The target is the crossover junction endodeoxyribonuclease RuvC from Fokinia.

Target sequence: MTYHVIGIDPGLRTTGWAILVKDKQNRNIHHAASGIIQSTNYQDDAERLYHIFAQLKEVIKYFSIDFAAIENTYVNKNAKTSIRLAQTRTAAMLACREHDISIKEYQAKTIKKRISGNGNADKETIMQYICLHLDIKIEEISPKIVMDQSDAIAIALCCISEID

Starting binder, a nanobody numbered sequentially along its chain: EVQLVESGGGLVQPGGSLRLSCTTSTSLSSLQAVGWYRQAPGKQRELVASISRGGFTNYADSMKGRFTISRDNARNTVFLEMNNLTTEDTAVYYCNALRADYGGDVSLYWGQGTQVTVSS

Predicted complex (target, then binder):
Amino acid sequence: MTYHVIGIDPGLRTTGWAILVKDKQNRNIHHAASGIIQSTNYQDDAERLYHIFAQLKEVIKYFSIDFAAIENTYVNKNAKTSIRLAQTRTAAMLACREHDISIKEYQAKTIKKRISGNGNADKETIMQYICLHLDIKIEEISPKIVMDQSDAIAIALCCISEID
Amino acid sequence: EVQLVESGGGLVQPGGSLRLSCTTSTSLSSLQAVGWYRQAPGKQRELVASISRGGFTNYADSMKGRFTISRDNARNTVFLEMNNLTTEDTAVYYCNALRADYGGDVSLYWGQGTQVTVSS
């Protein structure tokens, strides 16, 4: 028996996703899959948001997800950027909700503190702790995966670590 | 583009077994997951089983305990072992792969399908 968690990192250009699996008996956590969804080549917001939504639905369906974890985005000074991030996050939440998945939201500082013990840890530090928690050697992971997908993996890890 | 070639389908008696194979044109390690779907006449295509790049398996509830999915990275092949077959298992079985590489969106690739017929 296993728990499947998808971590979702909404972004302006790309949305990252990662799936972690926890074995209920031995409590080991494994990286099952991860990727990105690009959103830069759409002429209107509705088409862009539908694309993100549709792509996430296919991933969720394929892996039979139990929980979704989404980063709760900090509102920044640029109102247009803040609105576009909120729209993207909403598309992700709708994809999860269509499949009756429980959604958990986390702030970036909480994610970083749970993973590394430091809520202000930099990206390289977070990646090192991800590898430690998942028992993965850095040389076995493409640098591209680490740089583009580490935030989604961190979000998923934060969530799956608290599931008993 | 990822090409998927299914084999191993055919006619089998109820209670019998079959092994399906799906060979991929690219390394299995470049694919996030590979799996099997089936479509019986007049029905919607449904998931049978999938296996992730990390080796984790997912089965439809009705297949649990009868079907086993596995992968052989050296041969770029995913297998579906089907045991205790019944007439309800008669369908076209499709291999499917999910690719989510850098710089690209999630892509789903489908094979041409292989017929499995369970009849006495």
């Amino acid at each position: 028996m296993t728990y499947h968690v998808i971590g979702i990192d909404p972004g302006l250009r790309t949305t990252g996703w990662a799936i972690l699996v926890k074995d209920k008996q031995n409590r080991n956590i494994h990286h099952a899959a991860s990727g990105i969804i690009q959103s830069t080549n759409y002429q209107d917001d509705a088409e862009r948001l539908y694309h993100i939504f549709a792509q996430l639905k296919e991933v969720i369906k394929y892996f039979s997800i139990d929980f979704a974890a989404i980063e709760n985005t900090y509102v920044n000074k640029n109102a247009k950027t803040s609105i576009r991030l909120a729209q993207t996050r909403t598309a992700a939440m709708l994809a999860c909700r269509e499949h009756d998945i429980s959604i958990k939201e986390y702030q970036a500082k909480t994610i970083k503190k749970r993973i590394s013990g430091n809520g202000n840890a930099d990206k390289e530090t977070i990646m090192q702790y991800i590898c430690l928690h998942l028992d993965i050697k850095i040389e076995e992971i493409s640098p591209k995966i680490v740089m583009d997908q580490s935030d989604a993996i961190a979000i998923a890890l934060c969530c799956i670590s608290e599931i008993d | 583009e990822v090409q998927l070639v299914e084999s191993g389908g055919g006619l089998v008696q109820p209670g019998g077994s079959l092994r399906l194979s799906c060979t991929t044109s690219t390394s299995l390690s470049s694919l996030q997951a590979v799996g099997w779907y089936r479509q019986a006449p007049g029905k919607q295509r449904e998931l049978v089983a999938s296996i992730s790049r990390g080796g984790f398996t997912n089965y439809a509830d009705s297949m649990k305990g009868r079907f086993t999915i596995s992968r052989d990275n050296a041969r770029n092949t995913v297998f579906l072992e089907m045991n205790n077959l019944t007439t309800e298992d008669t369908a076209v079985y499709y291999c499917n792969a999910l690719r989510a590489d850098y710089g690209g969106d999630v892509s789903l690739y489908w094979g041409q399908g292989t017929q499995v017929t369970v009849s006495s």

All structures and binding effects here are model predictions, and none has been measured in an experiment.

Problem: The binder's F56, in CDR2, rests on target V21, H30 and A32, and its Y102, in CDR3, on target K144, I145 and Q149. Do F56W and Y102E compromise recognition of the target?

Solution: No, predicted recognition is essentially unaffected. W56 keeps only H30, while E102 touches K144 and hydrogen-bonds to target S142, perhaps offsetting the lost packing. The starting design remains the running best.

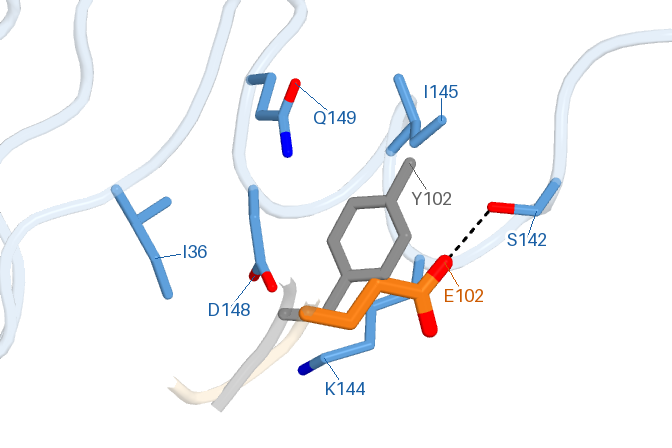
Y102E near target S142, K144 and I145, with the old side chain gray, the new one orange and target residues blue. These views use one predicted model apiece and draw its polar contacts as dashes; the text goes by what most predictions agree on, which may be fewer bonds.

Problem: In CDR2, S52 touches target A32, and N58 hydrogen-bonds to target S64 and the Y62 backbone. Is this a worse binder than the running best after S52T and N58I?

Solution: No, it is predicted to bind better, and both mutations stay. T52 keeps A32, I58 packs against target F63, and binder S50 gains a hydrogen bond to Y62. These gains may outweigh the bonds lost at binder positions 35, 58 and 96.

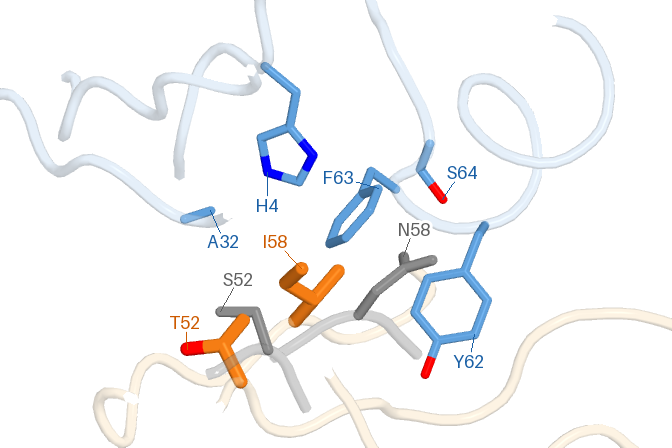
N58I and S52T with target A32, Y62, F63 and S64.

Problem: Binder F56 lies on target V21 and H30. In CDR3, D105 touches target Q55 and hydrogen-bonds to H51 and the Q38 backbone. What's the binding outcome of F56N with D105W?

Solution: A large predicted reduction, with no reliable placement on the target. Losing an aromatic ring and crowding a small polar site could each be responsible. Neither mutation stays.

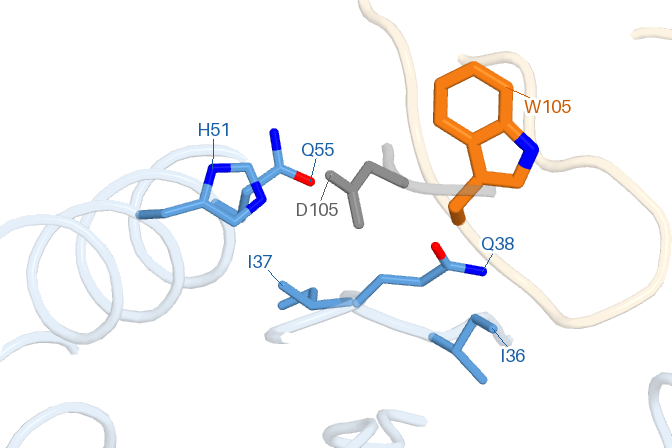
D105W laid onto the earlier design's pose, near target Q38, H51 and Q55.

Problem: Binder Y102 contacts target S142, K144 and I145. V106, also in CDR3, touches target W17 and V59, and its backbone hydrogen-bonds to Q55. Is the Y102S, V106I variant a stronger binder?

Solution: No, it is expected to bind about as well, so the running best stands. S102 has no lasting contact, while I106 keeps valine's contacts and adds packing against Q55. The tyrosine probably contributes little, unless isoleucine masks its loss.

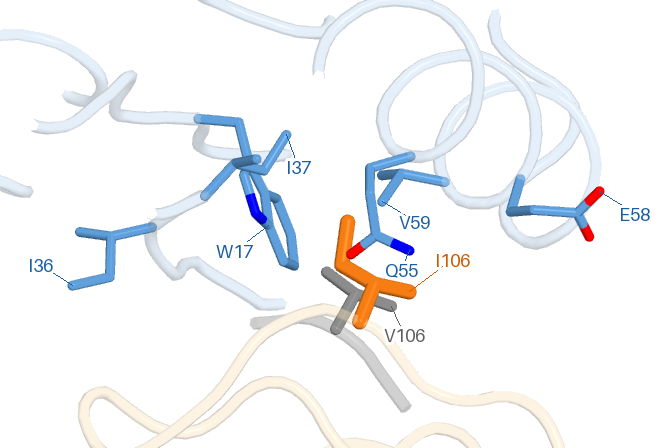
V106I with target W17, Q55 and V59.

Problem: In CDR3, A100 touches target W17, and L108 touches target E58 and Y62. Do A100L and L108I compromise recognition?

Solution: Yes, predicted recognition is compromised, and both are dropped. L100 finds no new partner, I108 loses Y62, and binder Q32 loses its hydrogen bond to the target S34 backbone. Extra bulk or altered branching may unsettle the loop.

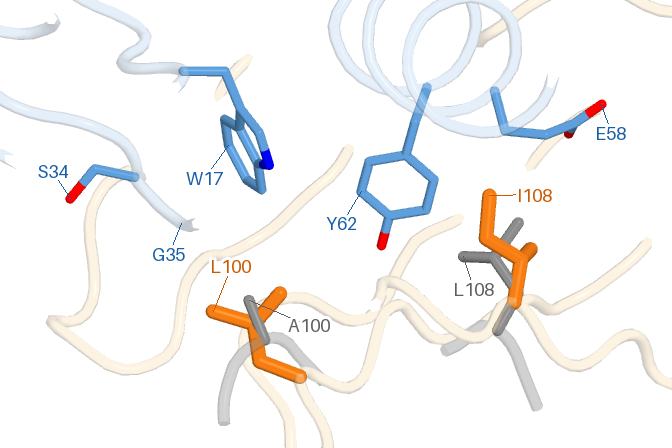
A100L and L108I with target W17, E58 and Y62.

Problem: Binder D105 meets target Q38, H51 and Q55, while L108 lies against target E58 and Y62. Do D105E and L108K make a worse binder than the running best?

Solution: Yes, it is predicted to bind far worse, with no dependable pose, so neither stays. Glutamate keeps the charge but may overreach aspartate's partners. Lysine could pair with E58, yet may replace leucine poorly against Y62.

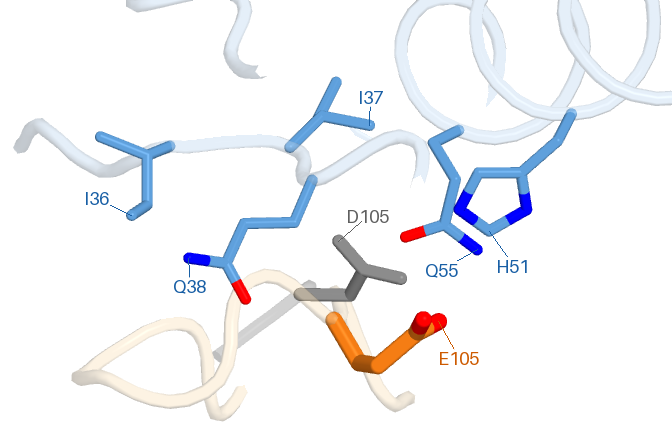
D105E near target Q38, H51 and Q55.

Problem: In CDR2, G54 has no stable contact and I58 touches target F63. In CDR3, L98 lies on target Y62 and F63. What's the binding outcome of G54T, I58E and L98F?

Solution: A large predicted improvement, and all three carry forward. The pose shifts, and the binder's Y37 and S50 release Y62. F98 spans target E58, V59, Y62 and F63, and the binder's E58 hydrogen-bonds to target H4. T54 hydrogen-bonds to the target backbone at H31 and A32, and T52 at A32. Broader packing on the helix and hydroxyls along the strand plausibly both help, though no mutation is isolated.

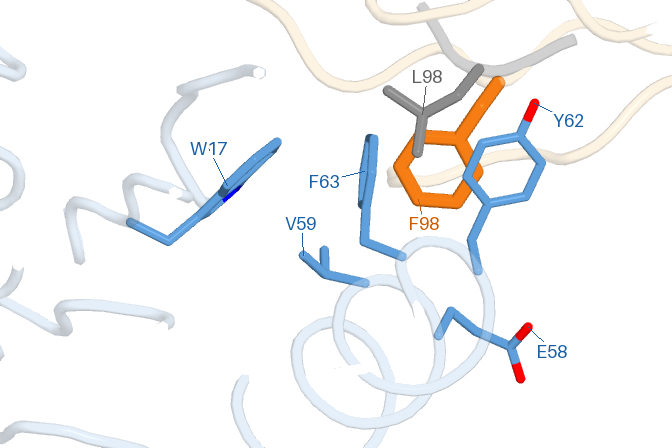
L98F with target E58, V59, Y62 and F63.

Problem: Binder F56 covers target V21, H30 and A32, while G103 in CDR3 has no regular partner. Is the F56Y, G103R variant a stronger binder?

Solution: Yes, it is predicted to be stronger and becomes the running best. Y56 keeps all three contacts. R103 packs against target Q38, and their backbones hydrogen-bond, which may steady the loop.

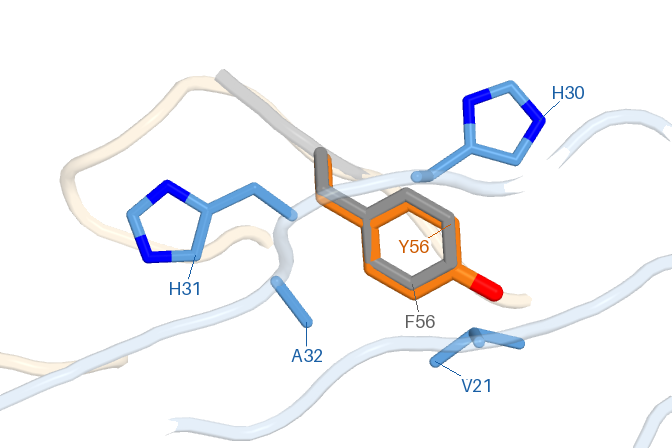
F56Y with target V21, H30 and A32.

Problem: Binder F98 covers target E58, V59, Y62 and F63, whereas Y102 now only grazes target Q38. Do F98D and Y102T compromise recognition?

Solution: Yes, severely in the model, which finds no convincing pose. Aspartate is the likelier cause, putting negative charge on a largely nonpolar patch beside acidic E58. Both are discarded.

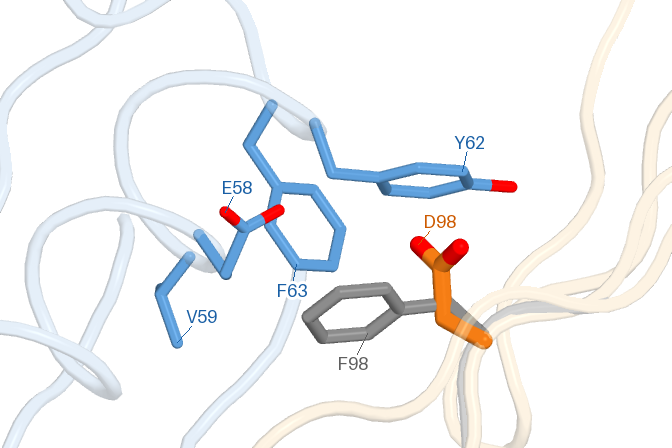
F98D laid onto the earlier design's pose, near target E58, V59, Y62 and F63.

Problem: Binder T54 touches target H31 and bonds to the H31 and A32 backbone. G104 in CDR3 brushes target I36, I37 and Q55, and V106 contacts target Q55 and E58. Is the binder worse than the running best after T54R, G104A and V106I?

Solution: Yes, it is predicted to bind far worse, and none stays. R54 touches H31 but loses both hydrogen bonds, probably because it lacks threonine's short hydroxyl. A104 makes only slight contact and I106 trades E58 for V59. Binder F98 loses target E58, and R103 its backbone bond.

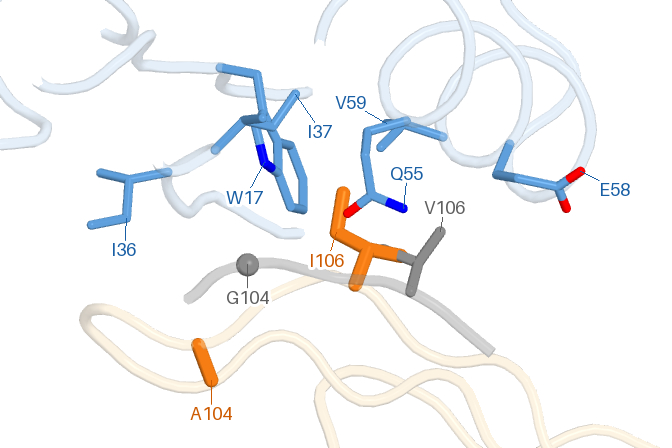
V106I and G104A with target I36, Q55, E58 and V59.

Problem: Binder F98 and V106 both lean on the target helix running through Q55 to F63. What's the binding outcome of F98P with V106A?

Solution: A large predicted reduction, with no trustworthy pose, so both are dropped. Each side chain shrinks, probably leaving the helix poorly covered, and proline may also distort CDR3.

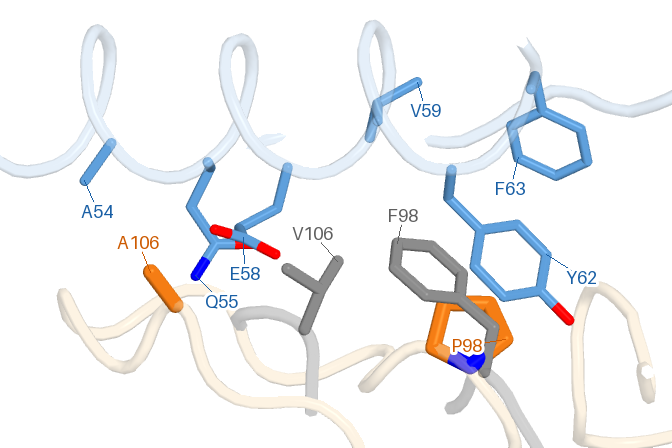
F98P and V106A near target Q55, V59, Y62 and F63.

Problem: At the base of CDR3, N96 hydrogen-bonds to target Y62, which F98 also touches. Is the N96R, F98K variant a stronger binder?

Solution: No, it is predicted to be far weaker and cannot be placed with confidence. Two long, charged side chains probably suit this aromatic patch poorly, despite nearby target E58. The running best stands.

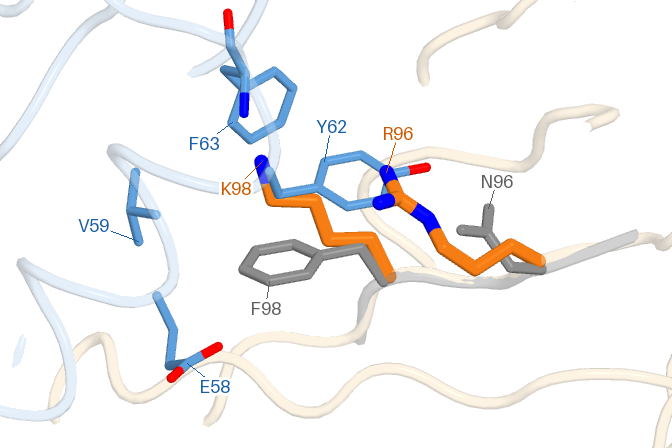
F98K and N96R laid onto the earlier design's pose, near target E58, Y62 and F63.

Problem: Binder R103 packs against target Q38 and shares a backbone hydrogen bond with it, while V106 contacts target Q55 and E58. Do R103G and V106I compromise recognition?

Solution: Yes, predicted recognition suffers, and neither stays. G103 hardly reaches Q38, I106 again swaps E58 for V59, and binder F98 again loses target E58. Arginine's packing may be missed, or isoleucine may disturb F98 in this pose.

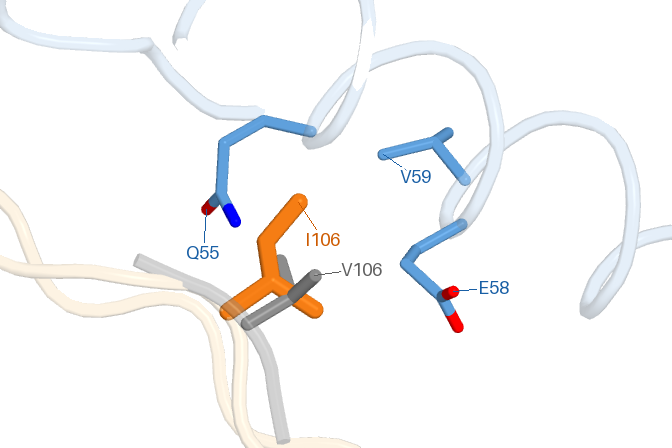
V106I with target Q55, E58 and V59.

Problem: Neither L31 in CDR1 nor R99 in CDR3 consistently touches the target. Do L31I and R99A make a worse binder than the running best?

Solution: No, it is predicted to bind better, and both stay. Neither new residue makes a stable contact. Binder D105 gains packing against target Q55, but R103 loses its backbone bond and V106 its packing. The contacts do not explain the improvement.

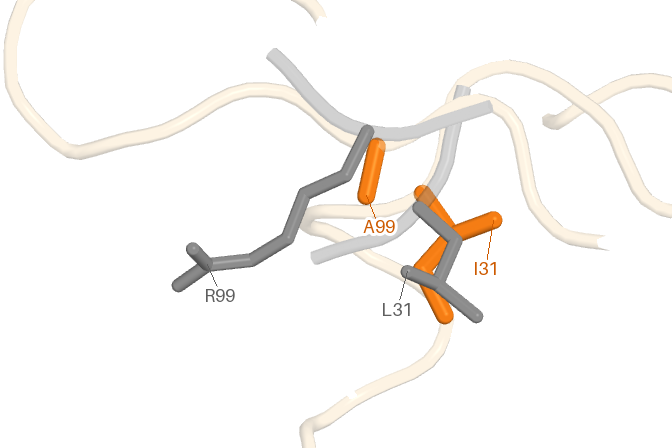
L31I and R99A, with no target residue close enough to be drawn.

Problem: Binder Y56 rests on target V21, H30 and A32, and R103 on target Q38. What's the binding outcome of Y56E with R103K?

Solution: A large predicted reduction, with no credible pose, and both are discarded. Lysine preserves arginine's charge, so the likelier cause is glutamate replacing a ring on a mostly nonpolar surface.

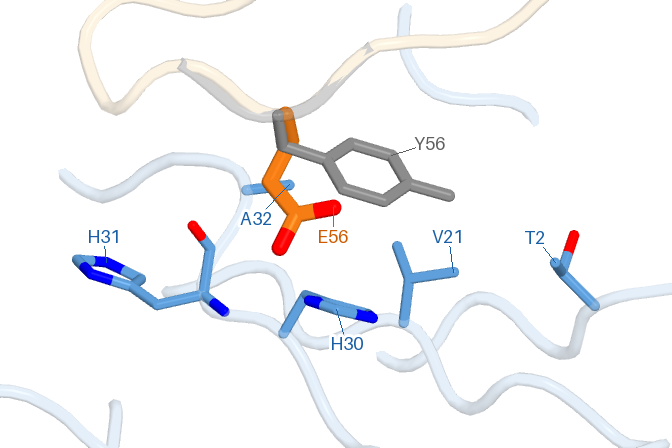
Y56E laid onto the earlier design's pose, near target V21, H30 and A32.

The best design overall carries L31I, S52T, G54T, F56Y, N58E, L98F, R99A and G103R. It is predicted to bind far better than the start, with a confidently modelled interface.

Final sequence: EVQLVESGGGLVQPGGSLRLSCTTSTSLSSIQAVGWYRQAPGKQRELVASITRTGYTEYADSMKGRFTISRDNARNTVFLEMNNLTTEDTAVYYCNAFAADYRGDVSLYWGQGTQVTVSS

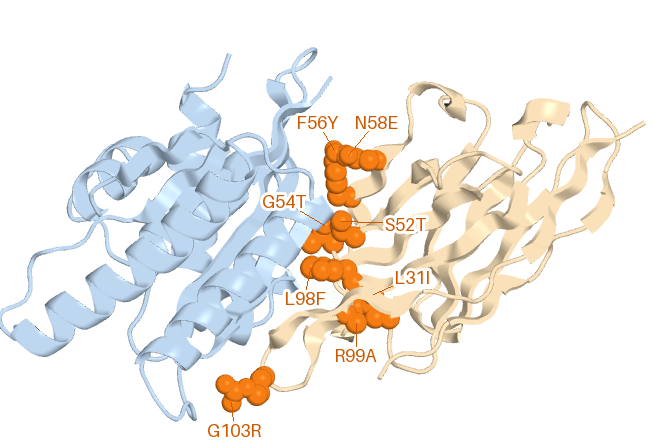
The whole final complex, with the target pale blue, the binder pale orange and side chains that differ from the start as orange spheres.

The predictions favor a binder that grips both the target's helix and the strand beside it, although mutations always came in groups, so individual preferences are inferred. On the helix, they favor phenylalanine at binder position 98 over target V59, Y62 and F63, supported by A33, L108 and a hydrogen bond from N96. D105 suits target H51, and the binder's V106 backbone bonds to Q55.

Along the strand, they favor threonines at binder positions 52 and 54 for the backbone of target H31 and A32, and an aromatic ring at 56 over target V21 and H30. Binder Q32 bonds to the target S34 backbone, binder E58 reaches target H4, and R103 rests on target Q38. Position 102 appears more forgiving.

The modelled results argue against charge or proline at binder position 98, a small polar or acidic residue at 56, arginine at 54 and anything longer than aspartate at 105.